Mutating an antibody Fv against a Paenibacillus AsnC family transcriptional regulator

The target sequence: MLDSIDNHILQRLAQNSRISYTDLAKEVGLSGVAVKERIDKLVNQGIIEQFSIVVNAEKLGKKISAYLELEVEPAHLNTIVEELKANEQVAVLYEMTGACLLHVHILVEDMDQMEQFMHESIYALTGILRVENQILLKRHKNQDGLNI

The starting antibody: VH: EVQLQESGPSLVKPSQTLSLTCSVTGDSDTNQLLSWIRKFPGNKLEYMGYIYYEGYTRYHPSLKSRISITRDTSKNQYYLQLNSVTTEDTATYYCARQRLDYWGQGTSVTVSS VL: DIVLTQSPATLSVTPGDSVSLSCRASQSVFRRVHWYQQKSHESPRLLIKYAYLLDSGIPSRFSGSGSGTDFTLSINSVETEDFGMYFCQQNYYSPLTFGGGTKLEIK

Computed backbone of the complex, before any changes:
Amino acid sequence: MLDSIDNHILQRLAQNSRISYTDLAKEVGLSGVAVKERIDKLVNQGIIEQFSIVVNAEKLGKKISAYLELEVEPAHLNTIVEELKANEQVAVLYEMTGACLLHVHILVEDMDQMEQFMHESIYALTGILRVENQILLKRHKNQDGLNI
Amino acid sequence: EVQLQESGPSLVKPSQTLSLTCSVTGDSDTNQLLSWIRKFPGNKLEYMGYIYYEGYTRYHPSLKSRISITRDTSKNQYYLQLNSVTTEDTATYYCARQRLDYWGQGTSVTVSS
Amino acid sequence: DIVLTQSPATLSVTPGDSVSLSCRASQSVFRRVHWYQQKSHESPRLLIKYAYLLDSGIPSRFSGSGSGTDFTLSINSVETEDFGMYFCQQNYYSPLTFGGGTKLEIK
Repeated sequence: MLDSIDNHILQRLAQNSRISYTDLAKEVGLSGVAVKERIDKLVNQGIIEQFSIVVNAEKLGKKISAYLELEVEPAHLNTIVEELKANEQVAVLYEMTGACLLHVHILVEDMDQMEQFMHESIYALTGILRVENQILLKRHKNQDGLNI
Repeated sequence: EVQLQESGPSLVKPSQTLSLTCSVTGDSDTNQLLSWIRKFPGNKLEYMGYIYYEGYTRYHPSLKSRISITRDTSKNQYYLQLNSVTTEDTATYYCARQRLDYWGQGTSVTVSS
Repeated sequence: DIVLTQSPATLSVTPGDSVSLSCRASQSVFRRVHWYQQKSHESPRLLIKYAYLLDSGIPSRFSGSGSGTDFTLSINSVETEDFGMYFCQQNYYSPLTFGGGTKLEIK
């Protein structure tokens, strides 16, 4: 069960994970060691899933970001999911409510690679019934999970 | 069950056109991508290109001026044409379906005078 | 074109040995490396997809690892049926390319 100190720690780390244990400790009235112990507990409990960075994919050469909606045959769902999970061009994969729908977020370098991906990694899969592709124009916000 | 079978001449003279056929049976999946691959003497493999069911093609750049991959949807057959062959085109030619997870038996082609 | 360099070119072993085959890409292909086996007088057979994912029906003694430029196919306790040619293949960049192969042969 999270207390008010744990919630404060989570909110501060979500805004800036490079905040020092010393500064956090001052904010919550604990020692730096006690703050570390609380953070370690949150990680061990799986409340903090990981520490990582958010990067600008476009500046790393992934200039095209797109969302796909895939309708798939139920008999092929598991195979399709395993193939897409293994594909590093797939950044996000969700199984959606409704009739065997997958939501797929992809990152590719350019439109030639998009065309290659659609033919070789999507259209070529057995069991794909319908594909919708929406290329993302501009990211205005990316703060999922910061409203804790 | 899918079956792939390559057919065509086993001997072709230099400067002629190599024409091969891939016959596909047992699989009615209409979104099939069909590839051609060749294996040279010495076990070197080269991906030649593919055709997608609706006609889209992509070829290896080194073959682009000489290669054509086509299909006949009514016969479920796929064709490879390679123009102006030389002895360096001597190889075993394979067709394979998508993701290269299933290959035909291959057909050996020698280019010689 | 992405060049895949396989080493060693030939690996001579006794059944029961464990071996590792190397594939190195000329630039990062992430995890888009796949492994094939070709026995004498047979067509290539897909073993491993996306560097690590075994294809259906492939024995668990086969495993794959790596990302970026360096990839490894491992066979734990080689069996007599495993002798033949092994190829890596990348499909991240067009055109799709294969490595030069490693021949696994009996000592």

The site is a largely helical, acidic surface of the target. It includes Glu82, Glu83 and Ala86, a loop carrying Glu88 and Gln89, Glu109 in another loop, and a helical stretch from Asp112 to Ala124. Antibody residues are marked HC (heavy chain) or LC (light chain) and numbered sequentially along each chain; unmarked residues belong to the target. Every structure and ranking here is a computed prediction, with no binding measurements behind it. Each design is made from and compared with the current lead, initially the starting antibody.

1. What does LC Tyr93His do in CDR-L3? The design ranks worse. The tyrosine only grazes Glu109 and Gln116, yet with the smaller, more polar histidine the antibody cannot be placed reliably on the target. Such light contacts do not explain the drop.

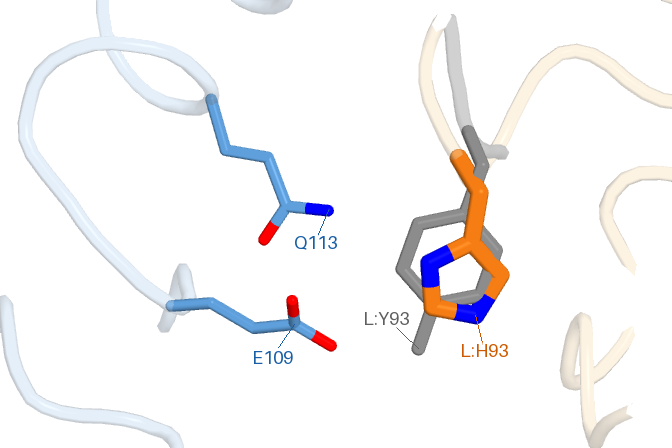
LC Tyr93His near Glu109 and Gln113, with the old side chain gray, the new one orange and target residues blue. These views use one predicted model apiece and draw its polar contacts as dashes; the text counts only contacts that most of the models share.

2. How does HC Arg58Tyr + LC Tyr52Met + LC Ser94Gln fare? It ranks far worse, and its pose is uncertain. LC Tyr52 and LC Ser94 only brush Ala86 and Gln116, respectively, whereas HC Arg58 in CDR-H2 forms a salt bridge with Asp112. Neutral tyrosine cannot replace that charge pairing, a plausible cost, though the three mutations cannot be separated.

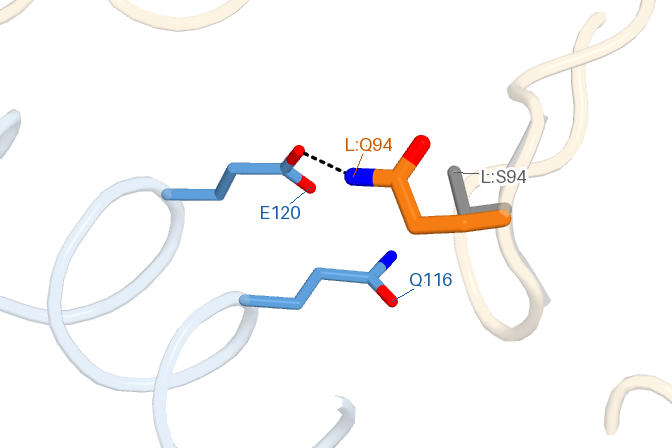
LC Ser94Gln with Gln116 and Glu120.

3. What comes of HC Leu33Glu + HC Arg99Lys + LC Tyr50Pro + LC Leu53Val? This combination ranks far worse, with no dependable pose. In the current lead, HC Leu33 rests against His119, HC Arg99 pairs with Glu83, LC Tyr50 covers Ala86 and Asn87, and LC Leu53 skims Glu82 and Ala86. Putting an acid near Glu120 and exchanging an aromatic ring for rigid proline could both hurt.

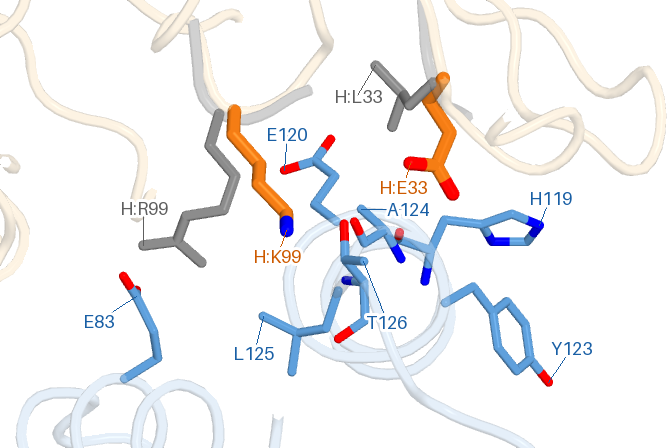
HC Arg99Lys + HC Leu33Glu laid onto the earlier design's pose, with target residues including Glu83, His119 and Glu120.

4. Does HC Glu54Asp in CDR-H2 change anything? The design ranks about the same, and the mutation is not kept. Glutamate has no lasting contact with the target, and the shorter aspartate, with the same charge, only just reaches His119.

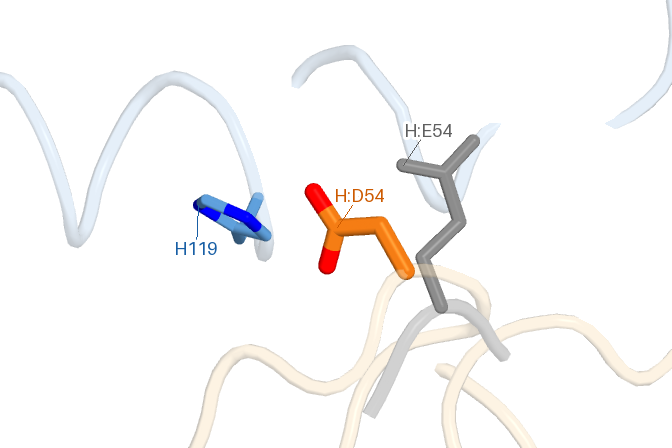
HC Glu54Asp beside His119.

5. What happens with HC Gln32Gly in CDR-H1? The ranking is essentially unchanged, so the current lead stays. Neither residue engages the target steadily. HC Leu33 gains contact with Ala124 and LC Tyr92 packs against Glu109, but neither shift brings a clear advantage.

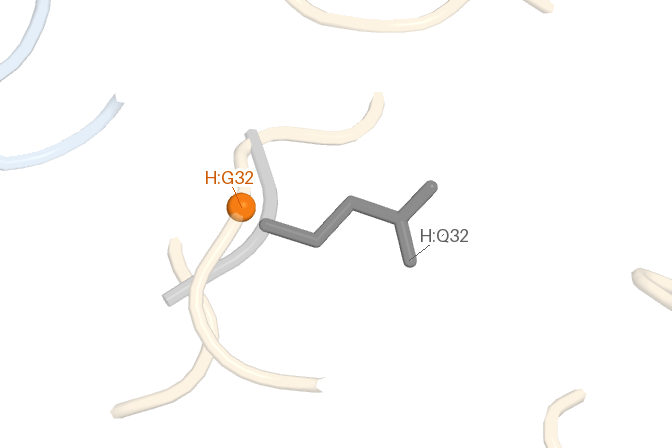
HC Gln32Gly, with no target residue close enough to draw.

6. Where does HC Leu33Trp + HC Arg58Lys + LC Lys49Phe + LC Tyr93Glu land? It ranks far worse, and no trustworthy pose emerges. Phenylalanine cannot keep the salt bridge from the framework residue LC Lys49 to Glu83, and LC Glu93 brings negative charge toward Glu109. Tryptophan may also crowd His119, while lysine may pair less well with Asp112. Any of these could contribute.

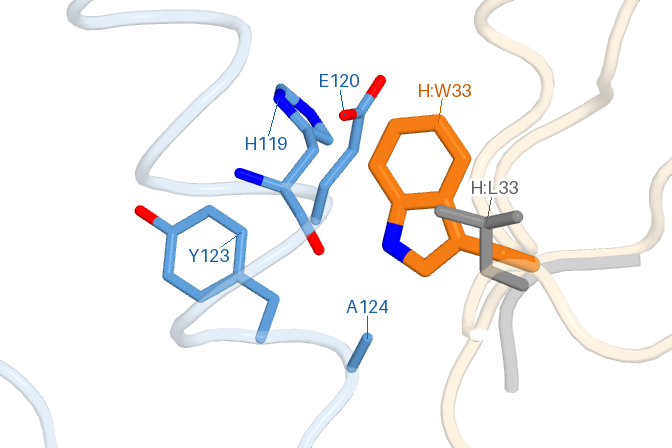
HC Leu33Trp laid onto the earlier design's pose, among His119, Glu120, Tyr123 and Ala124.

7. What is the effect of HC Leu34Trp + HC Gln98Gly + LC Phe30Tyr? The design ranks better and becomes the current lead, carrying all three forward. LC Tyr30 in CDR-L1 lies against Glu88, as phenylalanine did. Glycine in CDR-H3 gives up the contact between HC Gln98 and Ala124, which HC Leu33 now touches. HC position 34 has no stable target contact before or after. The loops may settle differently, but the contacts do not clearly account for the gain.

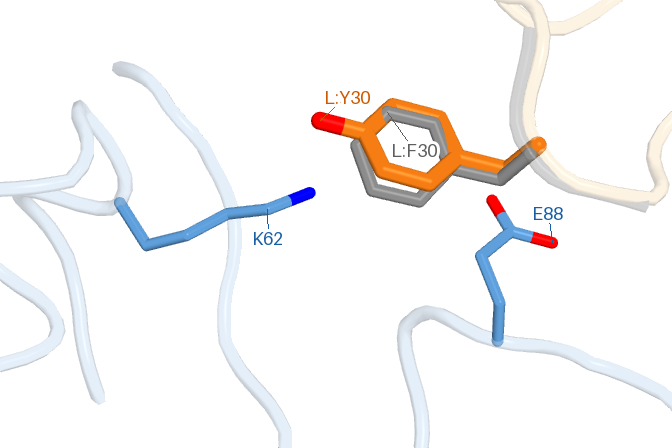
LC Phe30Tyr with Lys62 and Glu88.

8. How does HC Tyr50Asn + HC Tyr56His + HC Arg99Tyr + LC Arg32Tyr compare? It ranks far worse and cannot be positioned with confidence. In the current lead, HC Tyr50 and HC Tyr56 pack against and hydrogen-bond to Glu120 and Glu115, respectively, while HC Arg99 pairs with Glu83 and LC Arg32 with Glu88. Shrinking both tyrosines and removing two positive charges probably strips away too much of what complements this acidic surface.

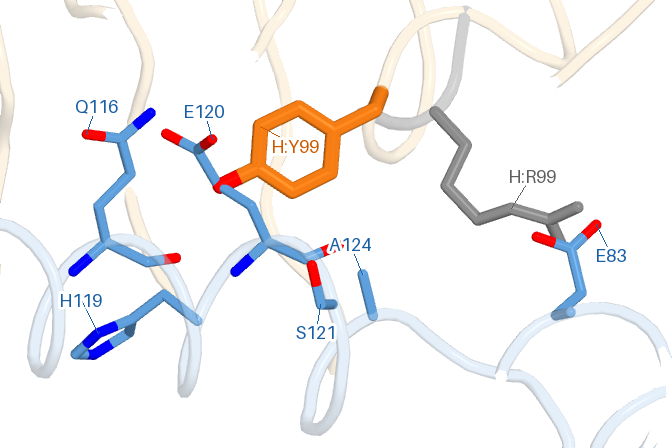
HC Arg99Tyr laid onto the earlier design's pose, with target residues including Glu83, Glu120 and Ala124.

9. What follows from HC Asp29Asn + HC Tyr56Asp + LC Leu53Thr + LC Tyr93Ile? The result ranks far worse, with its pose unresolved. HC Tyr56 lies across Glu115 and His119, and an aspartate there would lack the ring and could repel Glu115. LC Leu53, which meets Glu82, also becomes smaller and more polar. HC Asp29 and LC Tyr93 make only glancing contacts, though design 1 shows that the latter can still matter.

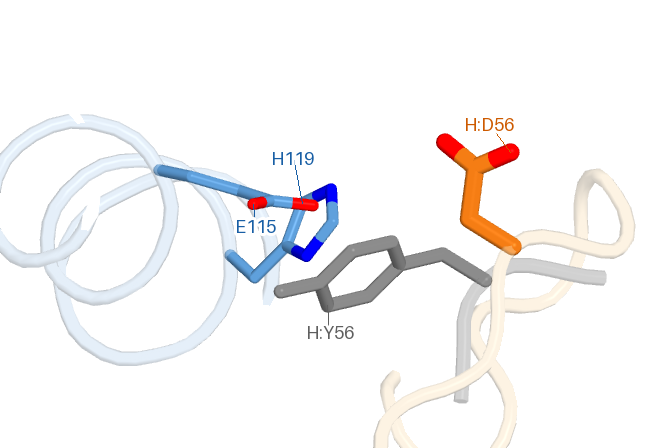
HC Tyr56Asp beside Glu115 and His119.

10. How does HC Leu33Ile + HC Tyr56Phe + LC Lys49Arg + LC Tyr93Phe turn out? It ranks worse. Isoleucine keeps Glu120 and Ala124 but loses His119. HC Phe56 keeps its packing but has no hydroxyl to bond with Glu115, and the hydrogen bond from HC Tyr50 to Glu120 also goes. LC Phe93 remains peripheral. LC Arg49 pairs with Glu82 as well as Glu83, and HC Arg58 adds Glu115, but the extra salt bridges apparently do not offset the losses.

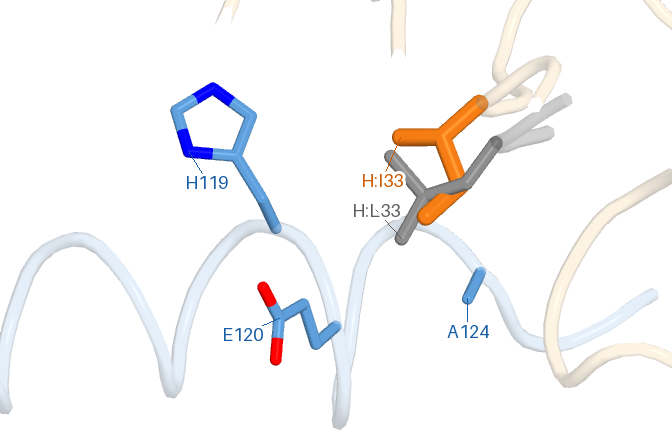
HC Leu33Ile with His119, Glu120 and Ala124.

11. What about HC Gln32Leu + HC Arg58Tyr + LC Tyr92Lys + LC Tyr93Asn? This design ranks worse. HC Leu32 trades a hydrogen bond to the Ala124 backbone for packing against Tyr123 and Ile128, and HC Tyr58 loses Asp112. LC Lys92 gives up tyrosine's hydrogen bonds to Lys62 and Glu109 and its packing against Glu88 and Gln89, making only a backbone hydrogen bond with Gln116, which LC Asn93 merely brushes. HC Leu33 and HC Tyr50 both lose Glu120. No single cause stands out.

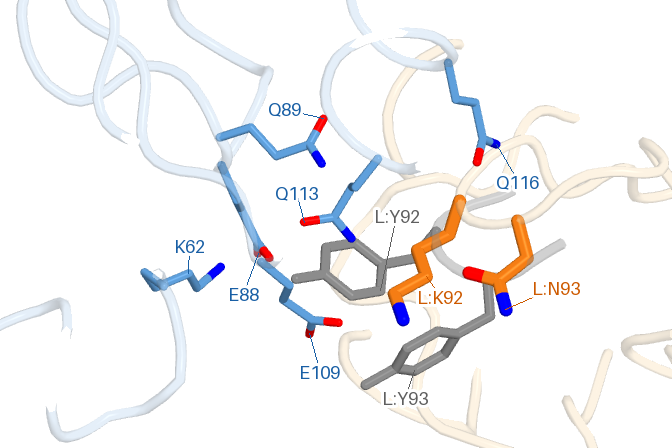
LC Tyr92Lys + LC Tyr93Asn with target residues including Glu88, Glu109 and Gln116.

12. What does LC Tyr92Arg do in CDR-L3? It ranks better and becomes the current lead. Arginine replaces tyrosine's hydrogen bonds and packing with salt bridges to Glu88 and Glu109. These seem to outweigh the nearby like charge of Lys62 and the loss of the hydrogen bond from HC Tyr56 to Glu115. HC Arg58 also gains Gln116, and LC Arg32 bonds to Asn87. Lysine formed neither bridge in design 11, albeit among other mutations, so arginine's reach and broad guanidinium group may matter beyond its charge.

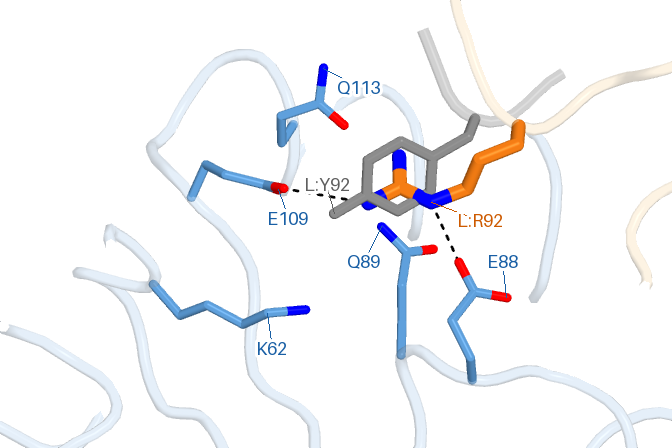
LC Tyr92Arg with target residues including Lys62, Glu88 and Glu109.

13. Where does HC Tyr56His + HC Arg58Asn + LC Lys49Ile rank? It ranks worse. HC His56 hydrogen-bonds to Glu115 and still meets His119, but short, neutral HC Asn58 loses Asp112 and Gln116. LC Ile49 touches Glu83 without pairing with its charge, and HC Tyr50 loses its hydrogen bond to Glu120. The missing salt bridges are a likely cost, despite small gains elsewhere.

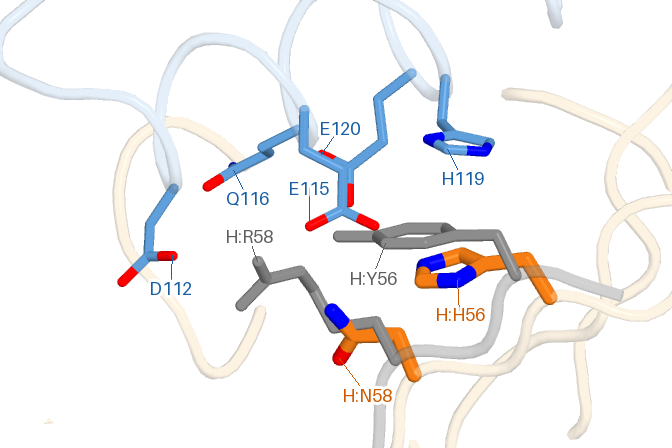
HC Tyr56His + HC Arg58Asn with target residues including Asp112, Glu115 and His119.

14. What results from HC Gln32Gly + HC Tyr52Ser + HC Glu54Asp + LC Leu96Ser? The design ranks better, and all four are kept. Where glutamine only skimmed the target, HC Gly32 makes a backbone-to-backbone hydrogen bond with Tyr123. HC Ser52 keeps His119 but releases Tyr123, which HC Tyr53 now contacts, and HC Asp54 gains a hydrogen bond to His119. LC position 96 still makes no lasting contact. The glycine and aspartate each changed little alone in the starting antibody, so the smaller residues may together allow a closer fit, though none can be credited individually.

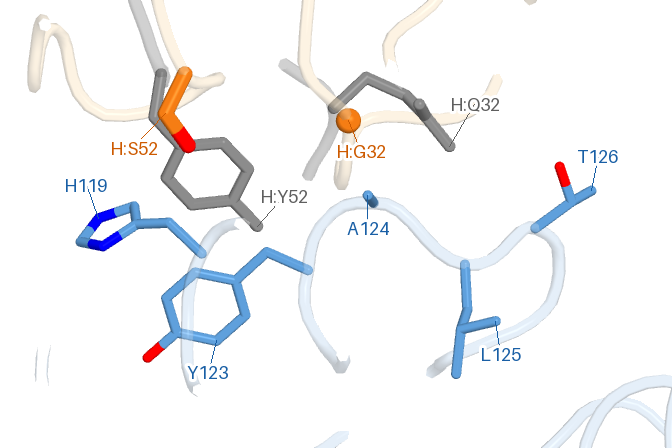
HC Gln32Gly + HC Tyr52Ser with target residues including His119, Tyr123 and Ala124.

Design 14 is the best overall, combining the mutations of designs 7, 12 and 14. It ranks far better than the start, and its predicted interface is moderately confident.

Its sequence: VH: EVQLQESGPSLVKPSQTLSLTCSVTGDSDTNGLWSWIRKFPGNKLEYMGYISYDGYTRYHPSLKSRISITRDTSKNQYYLQLNSVTTEDTATYYCARGRLDYWGQGTSVTVSS VL: DIVLTQSPATLSVTPGDSVSLSCRASQSVYRRVHWYQQKSHESPRLLIKYAYLLDSGIPSRFSGSGSGTDFTLSINSVETEDFGMYFCQQNRYSPSTFGGGTKLEIK

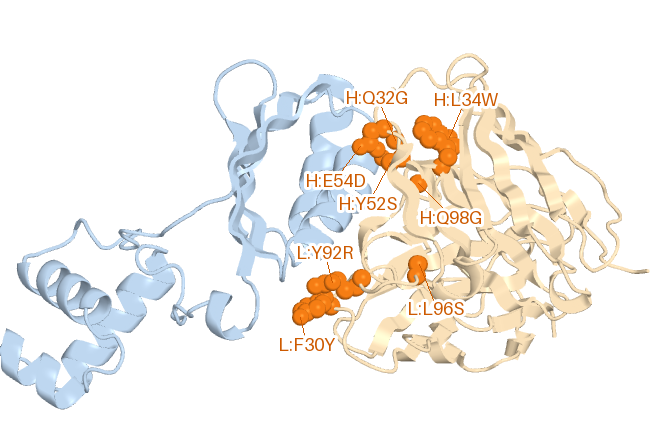
The final complex, with the target pale blue, the antibody pale orange and side chains that differ from the start as orange spheres.

What does this target want from a binder? The predictions favor long, positive side chains facing its acids: HC Arg58 at Asp112, HC Arg99 and LC Lys49 at Glu83, LC Arg32 at Glu88, and LC Arg92 between Glu88 and Glu109. Only the last is supported by a single-mutation comparison.

They also favor leucine at HC 33 and tyrosines at HC 50 and 56 against the helix bearing Glu115, His119 and Glu120, with LC Tyr30 against Glu88 and LC Tyr50 over Ala86 and Asn87. Near His119 and Tyr123, the small residues HC Gly32, HC Ser52 and HC Asp54 do well as a group.

The predictions argue against removing the salt bridges, putting acids opposite target glutamates, or replacing HC Leu33, HC Tyr56 or LC Tyr93, although most of that evidence comes from combined mutations. Every design that changes LC Tyr93 ranks lower, so even a lightly touching residue can be worth keeping.